Biochemist: The target is a bacterial DUF2914 domain-containing protein: MCEGIKDHRPRDEAIVFSIRLGSIYCFTDFEPVPDKTNIYHRWFIRDKLRTERKLPVKPARWSTFSKIRLLKGDKGPWRVEITDQQGIIFQTLRFSVTD

The starting antibody Fv is: VH: QVQLVQSGAEVKKPGASVKVSCKASGYTFRNYYIHWVRQAPGQGLEWMGYINPNSGDTNYHQNFKDRVTMTRDTSISTAYMELSRLRSDDTAVYYCARLGNQDPGGKIFEPWGQGTTVTVSS VL: DIVMSQSPSSLSASVGDRVTITCKSSQSLYRSLYGRNLLAWYQQKPGKSPKLLIYWASTRLSGVPDRFSGSGSGTDFTLTISSLQPEDFATYYCQQLSDLTTFGQGTKLEIK

This is the structural model for those sequences.
């Protein structure tokens, strides 16, 4: 399970996942959220963008998530970039997928 | 080597259009937004807008939104900016840039293109 | 648009001098979701594209000399060059990335 950003707090991250899981979730918890806006979870496999998930967030605190289904060729290094609408990165969550 | 290489200088008449290209190399083009910034002679930097190369989504500064179109061709890793109904005060150097915060451990956050001089002579 | 005001508009200095350039924004550039002040500093020499020096107000880009430092938070930011070198004579811009992006008007640093 991928763990997300908290304002002013360290994040936990899992280093390695089995491809047998079939899916990986990225959870992010935002506090504070001053205004309604959108953020993105940008999922990369081997430095290539796989999917970009637009996720609305609302005041004052908001938790949200996205999911990726693992396909046969999906072993290797992954990252999820957590960004605003113009692509500025809040944080990057890195992990690997193995057997 | 991460690079943005722009098309060559253009001389245009008022009322014409110009299309500037920006070819990316050394990184995965779809991964990073491309911004366009211009600079008139002796003046500061003026942000024009951006494109998300993955989705094609754009956002234009209000001053340009009626005249600018930003596009891309992911098959050749190239972004484009077209400015129509040119006037003499559009004479400037036009830059593309990959702008954004990367992982602090990253080595290069900022390739700017070399700039494209557009001269609009009346 | 967030308005960015640089001061001074120009200055003359000698090699070895300590130079400070200030940038003030019309709104706070700190965003708690980022944990950052979304402010960058650029150097531009005549005929060249801008070069990033500092991001997140105070983080020096790899390869930028230690004599360049950024400080400040909220609405007030400073670029300092601790001992000016001949290659530092250029125009400097601040940039906010908190709400789209805007640049300061620039500060031209000239040889005295």
């Amino acid at each position: 399970m991928c763990e997300g950003i908290k304002d002013h707090r360290p994040r936990d991250e899992a280093i390695v996942f089995s491809i047998r899981l079939g899916s990986i979730y990225c959870f992010t918890d935002f506090e504070p959220v001053p205004d309604k806006t959108n953020i993105y979870h940008r999922w990369f496999i081997r430095d290539k963008l796989r999917t970009e998930r637009k996720l609305p967030v609302k005041p004052a605190r908001w938790s949200t998530f996205s999911k990726i289904r693992l396909l046969k060729g999906d072993k290797g290094p992954w990252r999820v970039e957590i960004t605003d609408q113009q692509g500025i990165i809040f944080q990057t969550l890195r992990f690997s997928v193995t057997d | 080597q991460v690079q943005l290489v722009q098309s060559g200088a253009e001389v245009k008449k008022p009322g014409a259009s110009v299309k500037v290209s920006c070819k990316a190399s050394g990184y995965t083009f779809r991964n990073y937004y491309i911004h366009w910034v211009r600079q008139a002679p002796g003046q500061g930097l003026e942000w024009m807008g951006y494109i998300n190369p993955n989705s094609g989504d754009t956002n234009y500064h209000q001053n340009f939104k009626d005249r600018v179109t930003m596009t891309r061709d992911t098959s050749i890793s190239t972004a484009y900016m077209e400015l129509s109904r040119l006037r003499s005060d559009d004479t400037a150097v036009y830059y593309c840039a990959r702008l954004g915060n990367q992982d602090p451990g990253g080595k290069i956050f900022e390739p700017w293109g070399q700039g494209t001089t557009v001269t609009v002579s009346s | 648009d967030i308005v960015m005001s640089q001061s001074p508009s120009s200055l003359s200095a000698s090699v070895g001098d300590r130079v400070t350039i200030t940038c003030k924004s019309s709104q706070s550039l700190y965003r708690s979701l980022y944990g950052r002040n979304l402010l960058a500093w650029y150097q531009q020499k005549p005929g060249k594209s801008p070069k990033l020096l500092i991001y997140w107000a105070s983080t020096r880009l790899s390869g930028v000399p230690d004599r360049f430092s950024g400080s400040g938070s909220g609405t007030d930011f400073t670029l300092t060059i601790s001992s000016l070198q001949p290659e530092d004579f250029a125009t400097y811009y601040c940039q906010q990335l908190s709400d789209l992006t805007t640049f300061g008007q620039g500060t031209k640093l000239e040889i005295k």

Structural biologist: All the structures and effects on binding we discuss are computed, not measured.

Biochemist: Numbering sequentially along each chain, the first step is VH S55Y. What happens?

Structural biologist: It is predicted to weaken binding sharply. VH S55, in CDR-H2, only grazes target E52, and with tyrosine there the complex has no reliable pose. The ring may simply be too bulky. The start remains our reference, the best design so far.

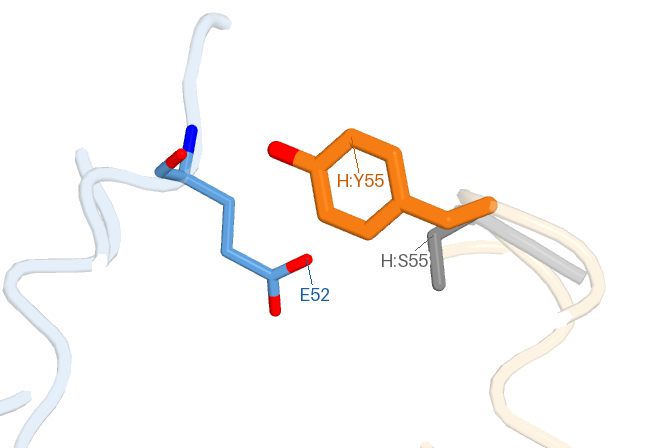
VH S55Y is laid onto the earlier pose near target E52, with the old side chain gray, the new one orange and the target blue. Only one of the repeated predictions is pictured each time, with dashes for its possible hydrogen bonds; a bond that most other predictions lack is treated as absent in the text.

Biochemist: What about VH N31D + N54G?

Structural biologist: Predicted binding is much weaker. VH N31, in CDR-H1, hydrogen-bonds through its backbone to target R42, rests against F44, and bonds to the backbones of D47 and L49. VH N54, in CDR-H2, also touches target L49. The variant cannot be placed with confidence, and either swap could be responsible.

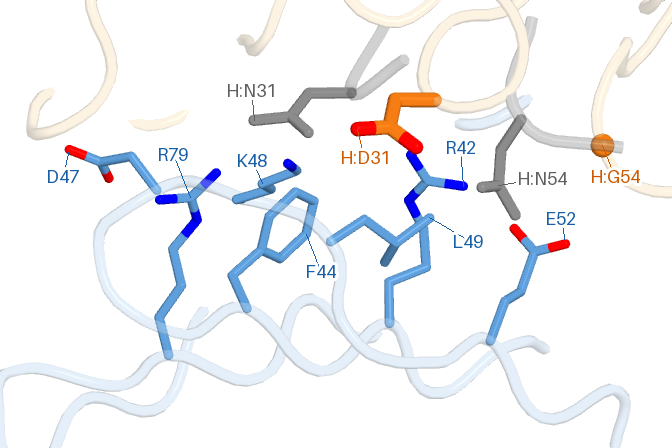
VH N31D + N54G is shown with target R42, F44, D47 and L49.

Biochemist: And VH Y33P, in CDR-H1?

Structural biologist: That swap is predicted to weaken binding. The tyrosine hydrogen-bonds to the backbone of target Q85 and lies against Q86 and G87. Proline keeps only the G87 contact, so it probably covers too little of this loop.

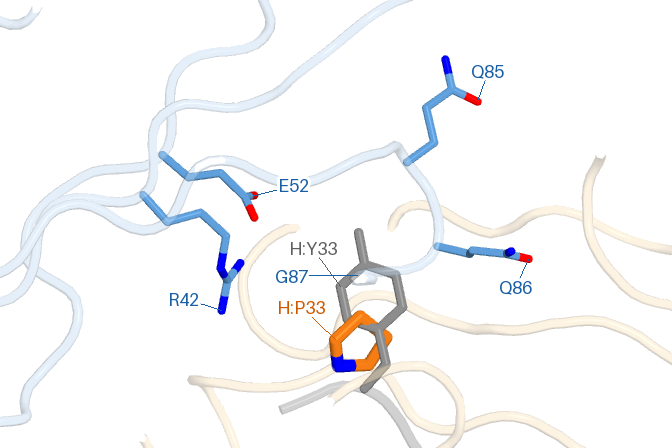
VH Y33P appears beside target Q85, Q86 and G87.

Biochemist: How does VH N52E fare?

Structural biologist: Binding is expected to weaken greatly. This CDR-H2 asparagine hydrogen-bonds to target E52. The variant has no dependable pose, but replacing that partner with a longer, negatively charged side chain plausibly turns attraction into repulsion.

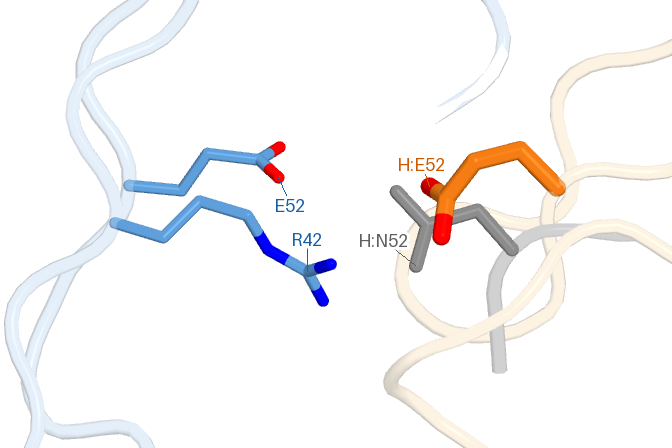
VH N52E is drawn with target R42 and E52.

Biochemist: What does VH Y33T do?

Structural biologist: It is predicted to weaken binding severely, and its placement on the target is uncertain. I infer that threonine is too short to replace the ring lying against target Q86 and G87.

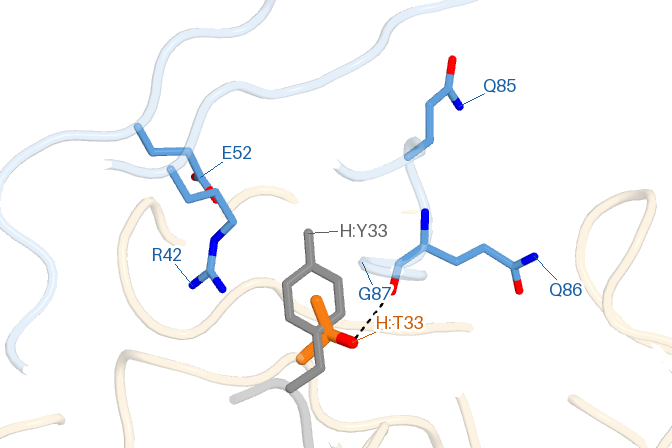
VH Y33T is shown near target Q85, Q86 and G87.

Biochemist: Suppose we combine VH Y33P + S55K?

Structural biologist: The pair weakens predicted binding, as proline does alone. It removes the ring from the target's Q85 to G87 loop and the serine from beside target E52. Lysine could in principle pair with that glutamate, but there is no trustworthy pose to show it.

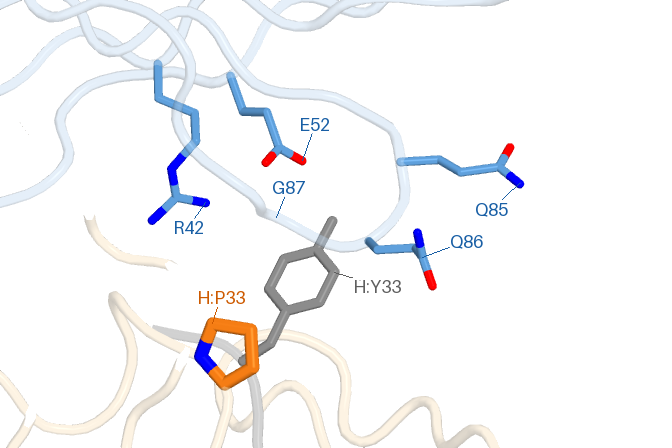
The VH Y33P swap of this pair appears with target Q85, Q86 and G87.

Biochemist: And VH S55D by itself?

Structural biologist: Here the prediction is far weaker binding, with no settled pose. Aspartate would put a negative charge where serine brushes target E52. Repulsion cannot explain the tyrosine result, though, so the position may prefer something both small and neutral. The reference is still the start.

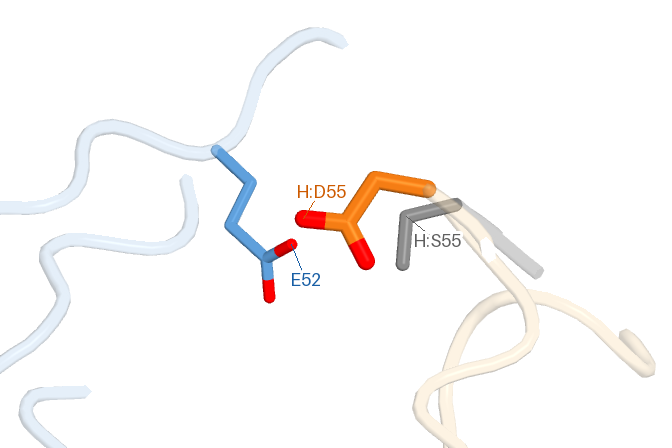
VH S55D is drawn beside target E52.

Biochemist: What happens with VL L97Y, in CDR-L3?

Structural biologist: It is predicted to strengthen binding and becomes the reference. Like leucine, tyrosine makes a backbone hydrogen bond to target Q86 and sits against I88. VH L99 now reaches target I88 too, suggesting that this hydrophobic side chain is better enclosed.

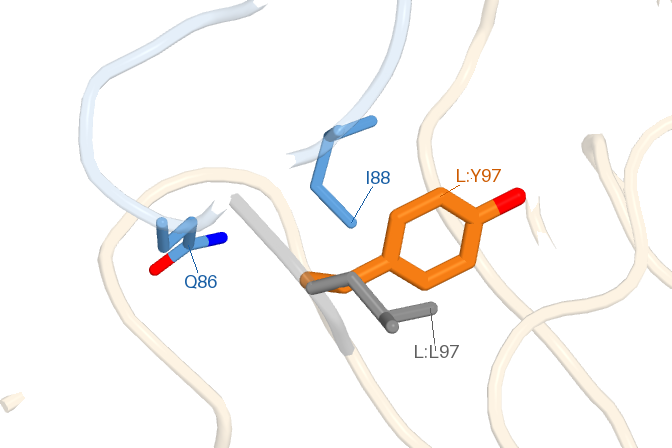
VL L97Y is shown with target Q86 and I88.

Biochemist: On that background, what about VH N54F + VL R31Y?

Structural biologist: Together they strengthen predicted binding, and both carry forward. Where VH N54 touches only target L49, phenylalanine lies along the strand from L49 through R50 and T51 to E52. In CDR-L1, VL R31 has no consistent contact, whereas tyrosine meets target P34. Elsewhere, VL L33 picks up target V33, and VH R30 comes against target K48, bringing two positive charges close. Both rings probably bury more surface, but this step cannot separate their contributions.

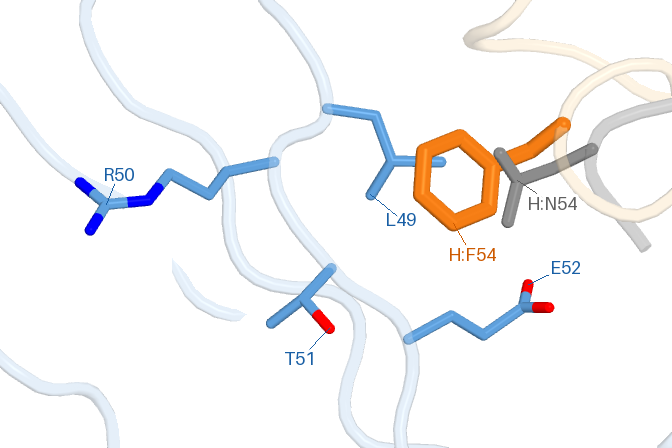
VH N54F appears with target L49, R50, T51 and E52.

Biochemist: How about VH N31Y?

Structural biologist: This is predicted to weaken binding greatly, so the reference stands. No convincing pose emerges. Asparagine's compact amide can donate hydrogen bonds to the target backbone at D47 and L49 while fitting beside F44, and a large ring probably cannot reproduce that geometry. The earlier aspartate lacks that donor, although it comes paired with another swap.

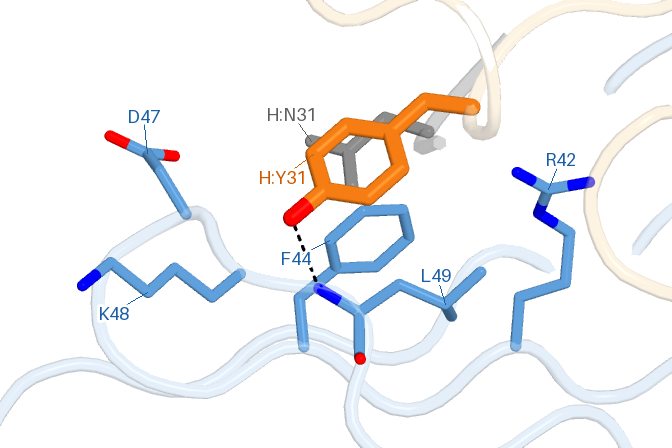
VH N31Y is drawn among target R42, F44, D47, K48 and L49.

Biochemist: And VH Y33F?

Structural biologist: Predicted binding strengthens, making this the reference. Removing the hydroxyl costs the hydrogen bond and packing with target Q85, and VL L33 loses target V33, but the ring stays against target Q86 and G87. Taken with proline and threonine, this suggests the ring is what matters. Perhaps the hydroxyl's bond does not repay the cost of shedding its water.

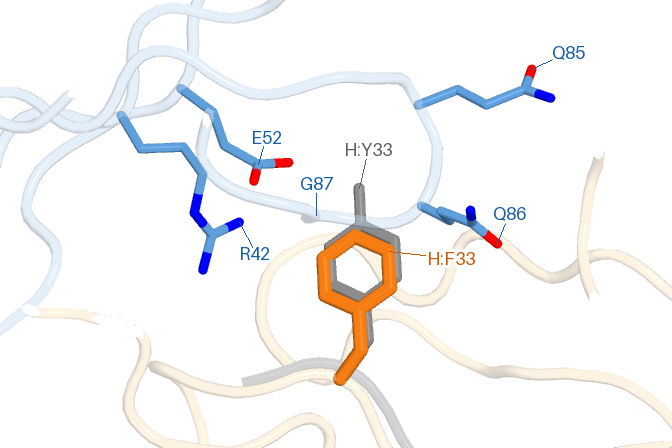
VH Y33F is shown beside target Q85, Q86 and G87.

Biochemist: What comes of VH R30T + N52S?

Structural biologist: The pair is predicted to strengthen binding and joins the reference. VH R30, in CDR-H1, hydrogen-bonds to the backbone of target L49 but presses against the similarly charged K48. Threonine merely skims target R42 and L49. VH S52 keeps asparagine's hydrogen bond to target E52 with a smaller side chain.

Other contacts shift as well. VH F33 gains target Y40 and R42, and VH Y50 gains target Q85. Meanwhile, VH D103 loses its salt bridge to target R94, and VL L33 and Y34 lose target F30 and I88, respectively. Less repulsion and a closer fit may outweigh those losses, but neither swap can be credited alone.

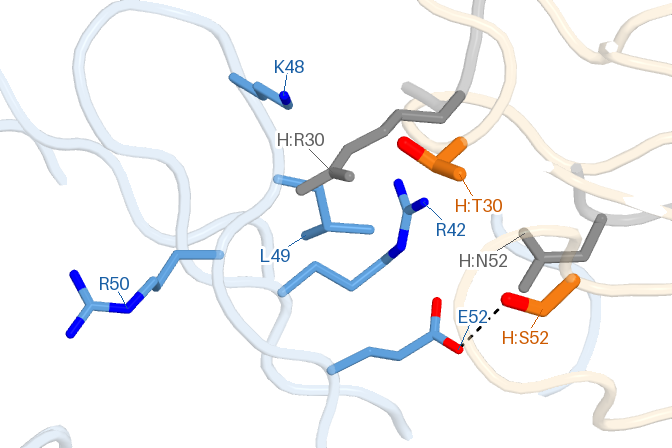
VH R30T + N52S appears with target R42, K48, L49 and E52.

Biochemist: What does VL Y97Q do?

Structural biologist: It weakens predicted binding by a wide margin and is not kept. Glutamine retains both the backbone bond to target Q86 and the contact with I88, so the local contacts do not explain the drop. Further away, VL Y34 loses its bond to the backbone of target Q91 and meets I89, while VL L33 regains target F30. A polar amide may cover target I88 less well than leucine or tyrosine does.

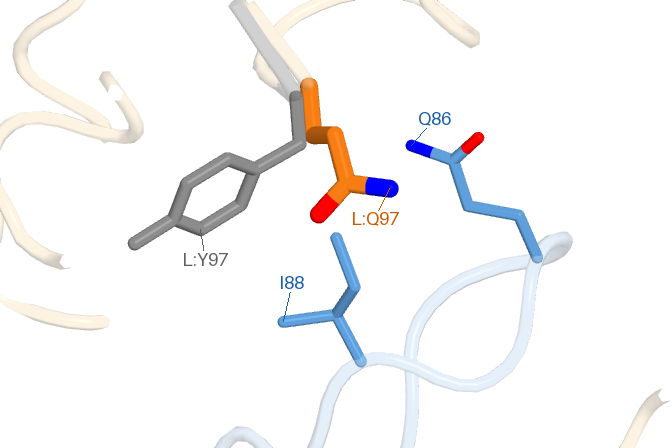
VL Y97Q is drawn with target Q86 and I88.

Biochemist: How does VL Y31V compare?

Structural biologist: Predicted binding is essentially unchanged, and the reference keeps tyrosine. That ring by now rests on target F90, while valine makes no lasting contact. VH P104 gains target F90, which may compensate, so the ring seems dispensable here.

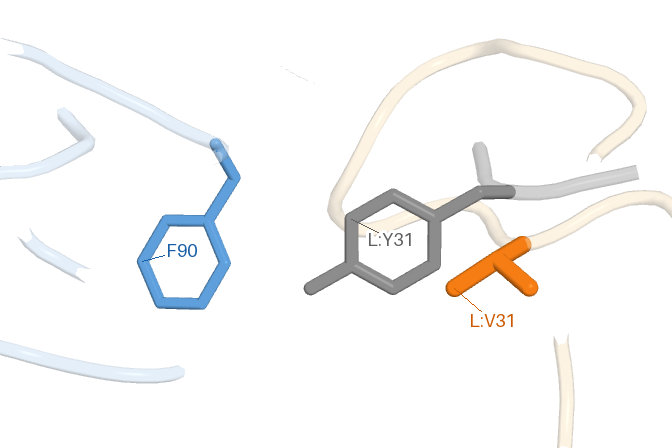
VL Y31V is shown near target F90.

Biochemist: And VH E110N, in CDR-H3?

Structural biologist: It is predicted to weaken binding, so glutamate stays. Neither residue steadily touches the target, although VL Y34 loses its bond to the backbone of target Q91. An indirect effect on loop shape is possible, but the contacts leave the cause open.

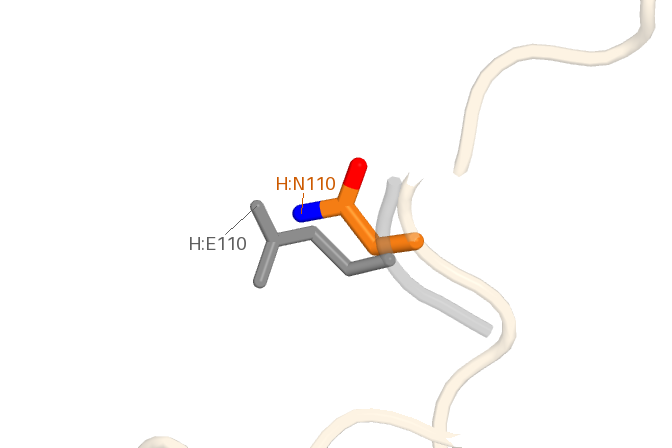
VH E110N is shown with no target residue close enough to draw.

Biochemist: Which design is best overall?

Structural biologist: The one carrying VH R30T + Y33F + N52S + N54F and VL R31Y + L97Y. It has a confidently modelled interface and is predicted to bind far more strongly than the start: VH: QVQLVQSGAEVKKPGASVKVSCKASGYTFTNYFIHWVRQAPGQGLEWMGYISPFSGDTNYHQNFKDRVTMTRDTSISTAYMELSRLRSDDTAVYYCARLGNQDPGGKIFEPWGQGTTVTVSS VL: DIVMSQSPSSLSASVGDRVTITCKSSQSLYYSLYGRNLLAWYQQKPGKSPKLLIYWASTRLSGVPDRFSGSGSGTDFTLTISSLQPEDFATYYCQQYSDLTTFGQGTKLEIK

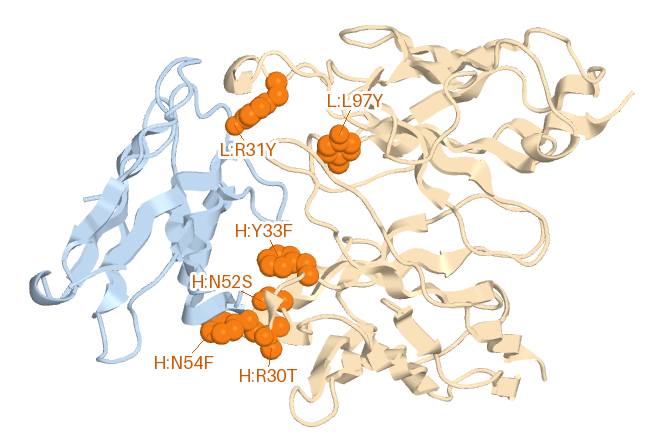
The whole final complex shows the target in pale blue, the binder in pale orange and the side chains that differ from the start as orange spheres.

Biochemist: So what does this target want from a binder?

Structural biologist: The predictions favor covering two patches. Along the target's Q85 to Q91 stretch, they favor aromatic and hydrophobic side chains: VH F33 on Q86 and G87, VH Y50 on Q85 and Q86, VL Y97 and VH L99 on I88, and VL Y34 on F90 and Q91. Hydrogen bonds from CDR-L3 and VH H35 hold target Q86.

On the target strands bearing R42, F44 and L49 to E52, they favor asparagine at VH 31 and small, neutral hydrogen-bonding partners for target E52 at VH 52 and 55. Phenylalanine at VH 54 and threonine at VH 30 fit too, though they, like VH S52, are supported only by paired swaps.

They disfavor acids at VH 52 or 55, tyrosine at VH 31 or 55, losing the ring at VH 33, and glutamine at VL 97. VL 31 appears more tolerant, while VH E110 is preferred over asparagine even without a steady contact.